The target is a bacterial transcriptional regulator, the AbiEi antitoxin of a type IV toxin-antitoxin system.

Target sequence: MLVRELITAMDRWDKAGIWAYSLNTLRLLFPENERAMLKALARHERAGLITHVARGLYVNPRARSMPPDALNALVPFLRPWDFNYLSLESALSEAGWISQIPSRLTMMTTGRSQTFETPYGTLEFVHTAQRPDKLRSDLIFDARRELAVATPARALRDLKRVGRNLDLVTLHGNQNAPTHTH

Starting nanobody, numbered sequentially along the chain: EVQLVESGGRLVRTGGSLRLSCAASGYTFWTYPMGWFRQAPGKEREVVAAISPSGLIAWYADSVKGRFTISRDNAKNTVYLQMNSLKPEDTAVYYCARLPPGDSPNFKPDSADYWGQGTQVTVSS

Here is the predicted structure of the unmutated complex.
């Protein structure tokens, strides 16, 4: 596709609230073969007109419809068919149970574990075998982010199962840091 | 208990439009993908469209792409199927179904765990 065609399409989509695109969606809208499509997208990415976030996922970097917290907003596009919820260090830090600010957004997912390095930050998905209907009372829907968030107790249980950074957790009734004997 | 109740099916002419609704209850609606399936006389039940838990991503069977639109309203626990440019081959009983979450969307009838009763759509020539 030409620059003018891409900008016109992205501007129209932005007015409809659409700021993220799959490669398959782009292929349906532009008559190029896959090789030509990928070459065109690479040229436009180098020009700063479109941003490649992950395999097969692009965003309009100038979209007015893109939420201010872009990394949270990418979750349903990276794992659209999975159930995902904020947990682990990110959820514990937000609740004040970890005083450090994590360097990445940490999620549990019904899909496979995977870490995405994006231009908007690092997003880590950790697999859970927990069914969504078993988690009802452990999750709060955050309407601003349109994202499920673990209660601190759920996030701690998830962190314990993963087996990391437990020494960072500070509870109201458990203010003492673990003592190291080795 | 999980309940799915479809409505909106009726007789329409070829080229007409119709909107189906599915009211969901008895579970946390926004945590599951949802699908519309159909079964024509003498045929197996087949997937028509599916929608992600957030409502942001949809999937369509090739036979309905560009004509049908699936959507959801998570505040109202409702899934919709807007059907445009209807054809006689769209004649079927349409079912709403709850789908399991997963990396690779599985839109086969076997994967759905709850079904509505169905609503009849008939498209006349």

All structures and binding outcomes here are computed predictions, not measurements.

## Mutant 1

Problem: What does S54T, in the nanobody's CDR2, do to binding?

Solution: It is predicted to be tolerated, with little change. Serine and threonine both only graze target P76, so the added methyl group seems to have little to engage. The starting design remains the baseline.

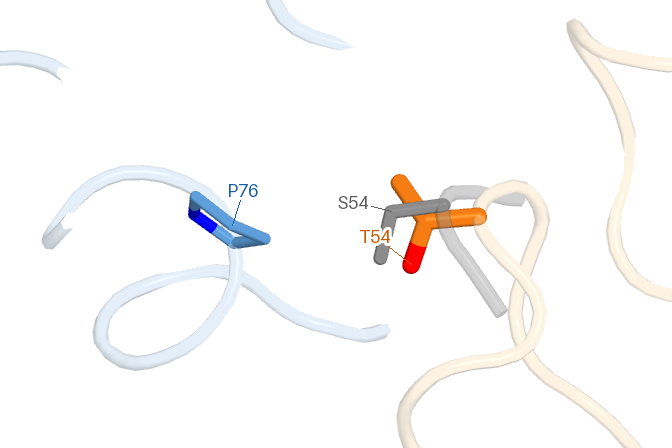
S54T beside target P76, with the old side chain gray, the new one orange and target residues blue. Here and below, any dashes link polar atoms that lie close in one sampled model; some don't hold up in repeat predictions, and the text doesn't count them.

## Mutant 2

Problem: How does R98Y+G102R, in CDR3, fare?

Solution: Computed binding goes down, and the pair is dropped. Y98 removes a positive charge near target R131 but finds no steady partner. R102 keeps the backbone hydrogen bond to target W81 and loses the one to D82. Elsewhere, binder Y27 gains contacts with target R131 and D133, and binder P101 a hydrogen bond to target T110. These mixed changes do not single out a cause.

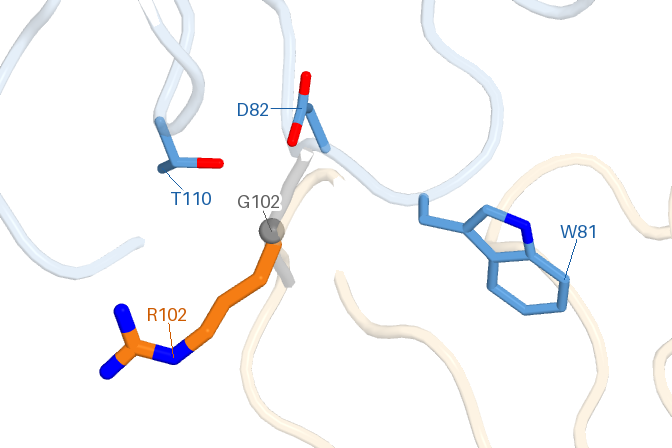
G102R with target W81, D82 and T110.

## Mutant 3

Problem: Does exchanging isomers with I57L in CDR2 matter?

Solution: The mutant is predicted to bind more weakly, so I57 stays. Isoleucine lies against target P80 and W81, whereas leucine keeps only P80. Moving the side chain's branch outward may spoil the fit.

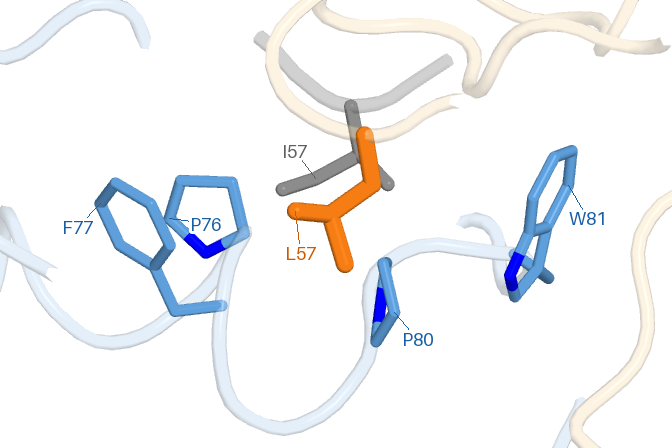
I57L with target P76, F77, P80 and W81.

## Mutant 4

Problem: What follows from W30I+A50F, in CDR1 and CDR2?

Solution: The pair underperforms badly in silico and is discarded. Binder W30 spans target F83, F141 and A148, while I30 reaches only F141. F50 meets target W81 as alanine does, but its bulk may crowd the site, and binder P101 loses target T110. Neither substitution's share is isolated.

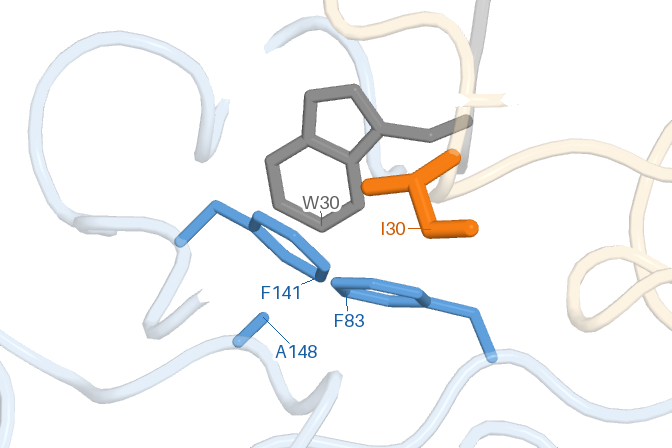
W30I with target F83, F141 and A148.

## Mutant 5

Problem: What is the effect of G102S in CDR3?

Solution: It is predicted to boost binding and enters the baseline. The backbone hydrogen bond to target W81 persists and the one to D82 disappears, so contacts do not explain the gain. Serine, being less flexible than glycine, may steady the loop.

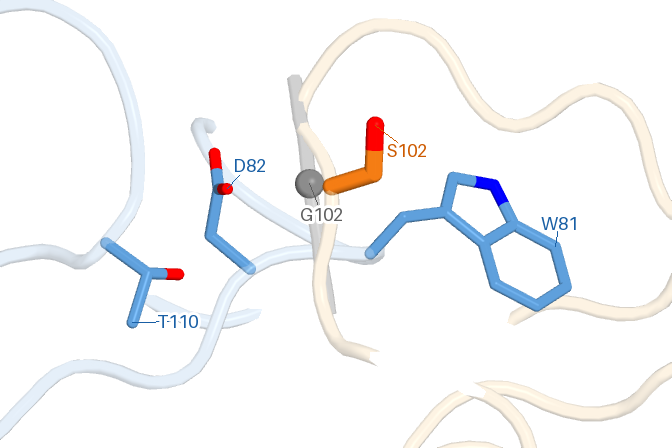
G102S with target W81, D82 and T110.

## Mutant 6

Problem: How does D103A, in CDR3, compare with this baseline?

Solution: Computed binding falls sharply, so D103 stays. The aspartate forms a salt bridge with target R112, hydrogen-bonds to its backbone, touches G111 and bonds through its own backbone to D82. Alanine gives all this up, and binder P101 and P105 lose target D82 and W81, respectively. This network apparently outweighs any repulsion between D103 and target D82.

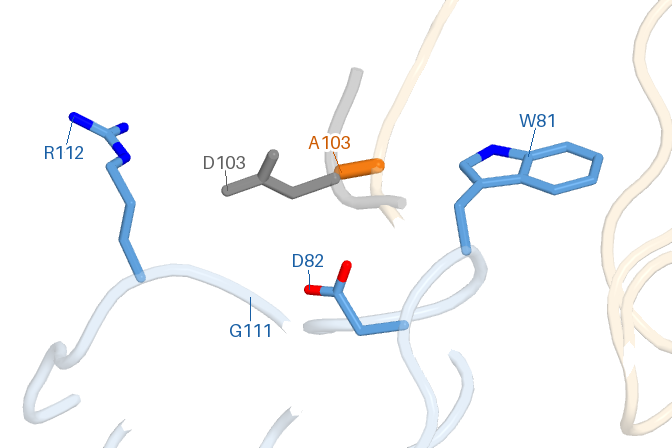
D103A with target W81, D82, G111 and R112.

## Mutant 7

Problem: What happens with P53L+I57T in CDR2?

Solution: This mutant is predicted to bind more tightly and becomes the baseline. Where proline only skims target P80 and D82, L53 settles against W81, D82 and F83. T57 keeps isoleucine's contacts with target P80 and W81 but gives up one with F77. Leucine's added packing is a plausible cause, though the credit belongs to the pair.

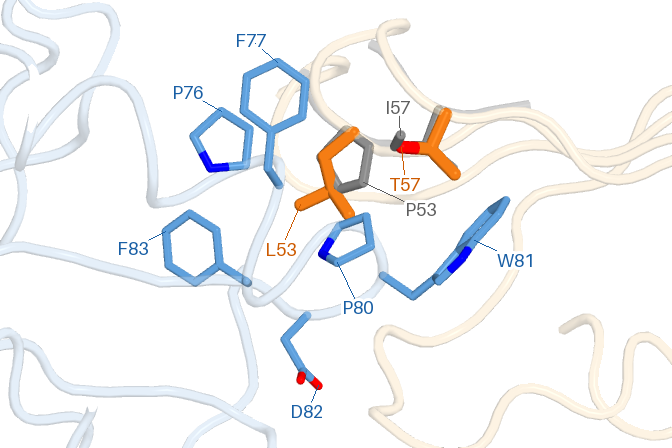
P53L+I57T with target P76, F77, P80, W81, D82 and F83.

## Mutant 8

Problem: What does a larger side chain do in CDR2, as in A58Y?

Solution: It is predicted to diminish binding, and A58 is retained. Both residues merely brush target W81, so the ring adds no packing, and the contacts leave the decline unexplained.

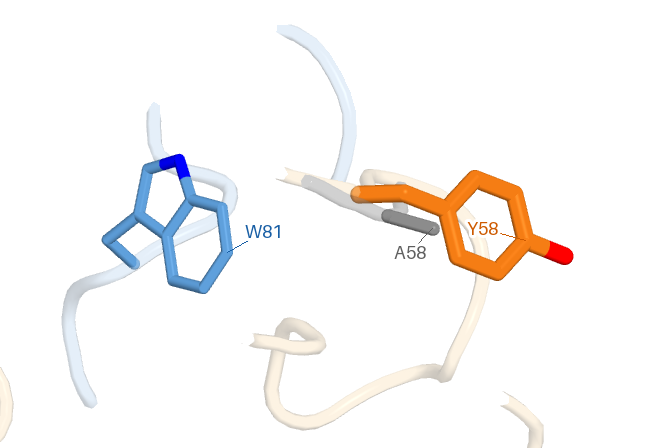
A58Y beside target W81.

## Mutant 9

Problem: How does the design respond to W30V in CDR1?

Solution: Computed binding is about level, and the baseline keeps W30. Valine loses tryptophan's contacts with target F83, F141 and A148, which suggests that they bring little net benefit despite their extent.

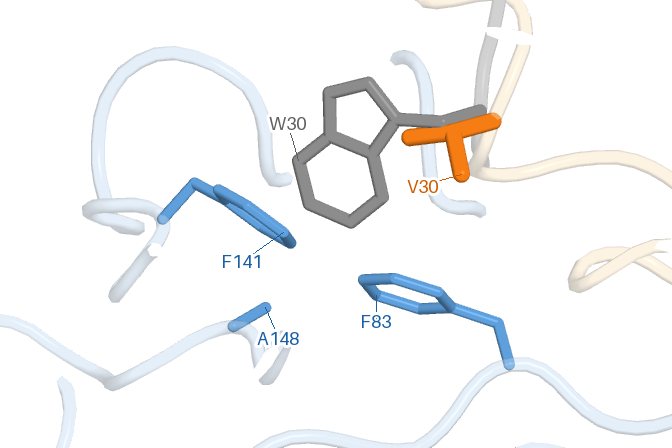
W30V with target F83, F141 and A148.

## Mutant 10

Problem: What comes of F107A in CDR3?

Solution: The substitution is predicted to be damaging and is not kept. Phenylalanine rests against target W81, which alanine is too short to reach. Losing that aromatic packing probably accounts for the decline.

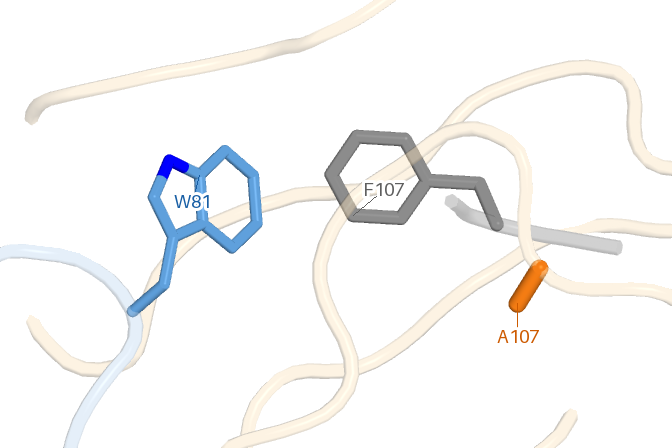
F107A beside target W81.

## Mutant 11

Problem: Does I51Y, in CDR2, change binding?

Solution: The mutant is predicted to bind far more weakly, so I51 stays. Either residue makes only glancing contact with target W81, which cannot explain the drop. This position usually faces the nanobody's core, where tyrosine might disturb the support for CDR2.

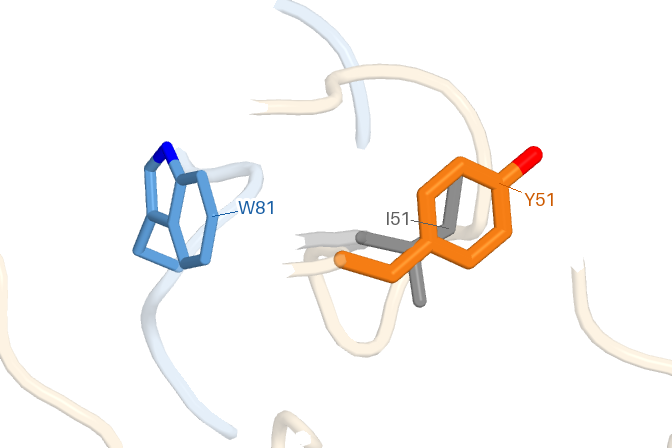
I51Y beside target W81.

## Mutant 12

Problem: With L53 now present in CDR2, how does T57L fare?

Solution: It underperforms in silico, and T57 remains. Both residues contact target P80 and W81. Since leucine also trails isoleucine here, the position may prefer branching at the beta carbon, which isoleucine and threonine share.

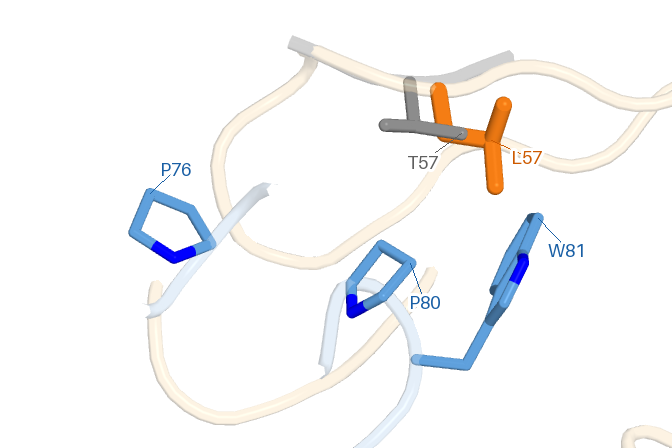
T57L with target P76, P80 and W81.

## Mutant 13

Problem: What does Y32K+R98L do across CDR1 and CDR3?

Solution: Computed binding drops steeply, leaving the baseline unchanged. Binder Y32 lies against target P132 and D133 and hydrogen-bonds to the side chain and backbone of D133, whereas K32 offers only a salt bridge to it. L98 loses the salt bridge that R98 makes with target D133 in this baseline, and binder P101 loses target P132. The new charge pair seems a poor replacement for the combined losses.

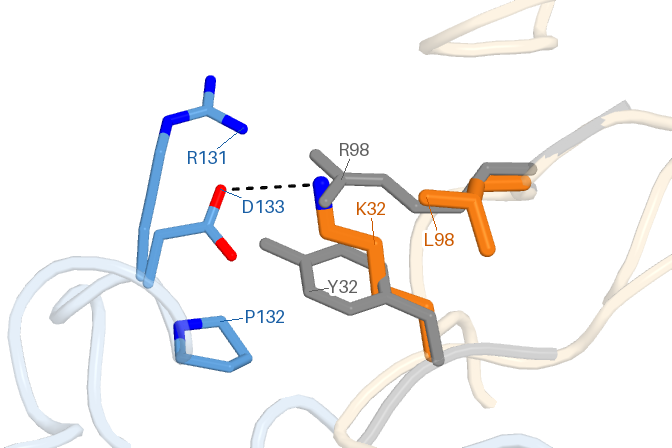
Y32K+R98L with target R131, P132 and D133.

## Mutant 14

Problem: What results from Y27R+S102G, a CDR1 substitution with a CDR3 reversion?

Solution: Weaker binding is predicted, and neither is adopted. Y27 hardly meets target D133, while R27 brings a like charge near target R136. G102 regains its backbone bond to target D82, binder T28 gains contact with target R136, and binder D103 forms a salt bridge with target R79. Undoing the favorable G102S, perhaps along with repulsion at R27, appears to outweigh these gains.

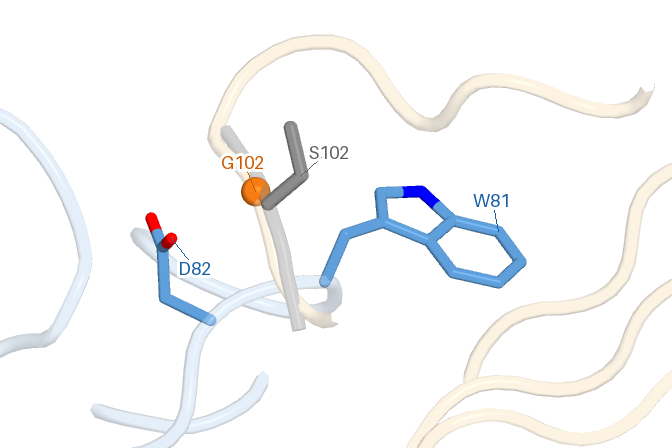
S102G with target W81 and D82.

## Mutant 15

Problem: How does an aromatic ring fare in CDR2 with L53F?

Solution: It is predicted to be very damaging, so L53 stays. Phenylalanine adds target P80 to leucine's W81, D82 and F83, and binder T28 gains target R136. However, binder T31 loses target P132, and binder Y32 its bond to the backbone of target D133. The larger ring may shift CDR1 out of place.

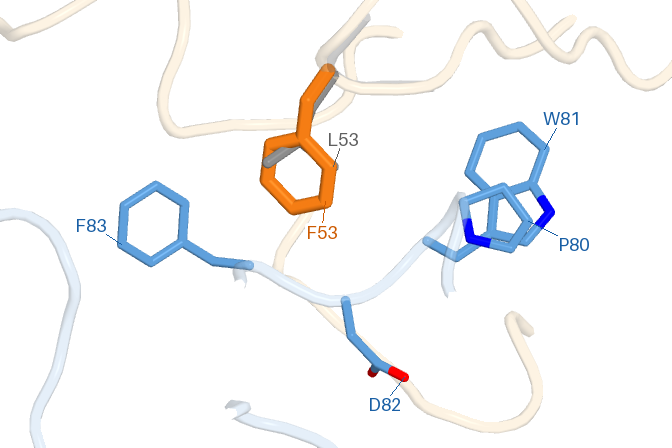
L53F with target P80, W81, D82 and F83.

## Mutant 16

Problem: What is the effect of Y32R+A50I, in CDR1 and CDR2?

Solution: Computed binding declines, and the pair is set aside. R32 trades tyrosine's packing and hydrogen bonds for a salt bridge to target D133. I50 still meets target W81, but binder P101 loses target T110 and P132. Charge again seems not to replace tyrosine, though bulk at position 50 could also contribute.

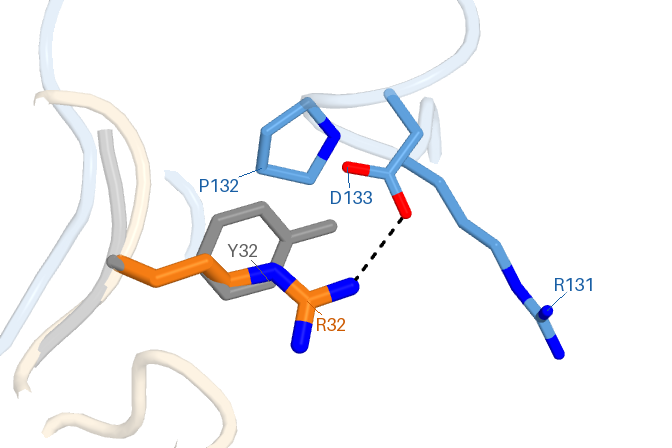
Y32R with target R131, P132 and D133.

## Mutant 17

Problem: What does exchanging aromatics with W30Y do in CDR1?

Solution: The mutant outperforms the baseline in silico and replaces it. Tyrosine keeps tryptophan's contacts with target F141 and A148 but not F83. The smaller ring may sit more comfortably on these strand residues, although contacts alone do not explain the gain.

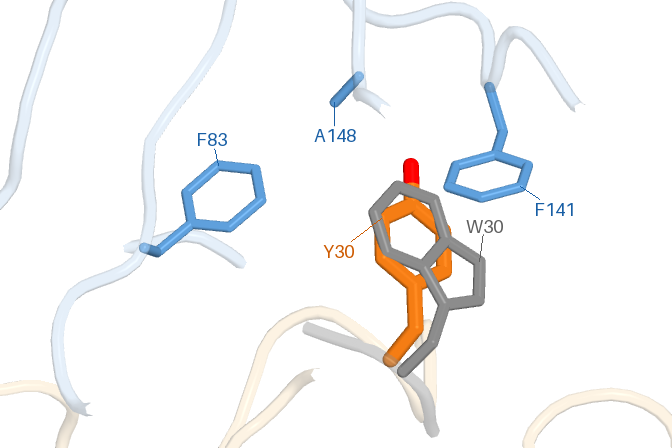
W30Y with target F83, F141 and A148.

## What the target wants

The best design carries W30Y+P53L+I57T+G102S and is predicted to bind far more tightly than the start.

Final sequence: EVQLVESGGRLVRTGGSLRLSCAASGYTFYTYPMGWFRQAPGKEREVVAAISLSGLTAWYADSVKGRFTISRDNAKNTVYLQMNSLKPEDTAVYYCARLPPSDSPNFKPDSADYWGQGTQVTVSS

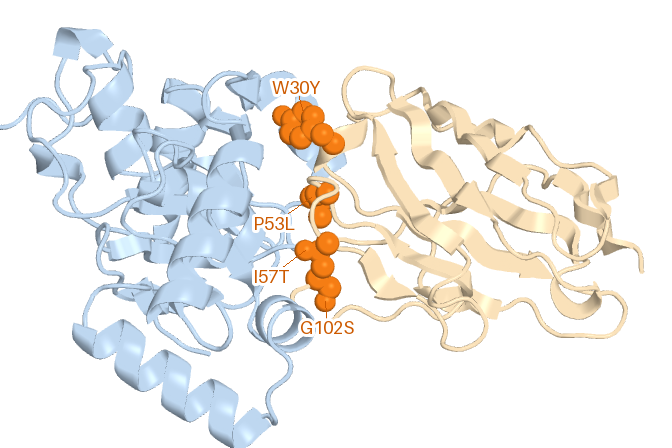
The final complex, with the target pale blue, the binder pale orange and side chains that differ from the start as orange spheres.

The predictions favor a binder that surrounds the target's loop residue W81, here with P33, A50, S52, L53, T57, W59, P105 and F107. They favor an aromatic ring at binder position 107, leucine at 53 paired with beta-branched threonine at 57, and serine over glycine at 102.

Polar anchors complete the modelled interface: an acidic D103 for target R112, and Y32 with R98 for target D133. Binder P101 lies against target D82, F83, T110 and P132. Tyrosine is the best residue tried at binder position 30, facing target F141 and A148, although valine does about as well as tryptophan.

In the binder, the predictions disfavor alanine at 103 or 107, leucine at 57, phenylalanine at 53 and tyrosine at 51 or 58. Larger residues at 50, positive charges at 27, 32 or 102, and replacements for R98 also look unfavorable, but that evidence comes only from paired substitutions.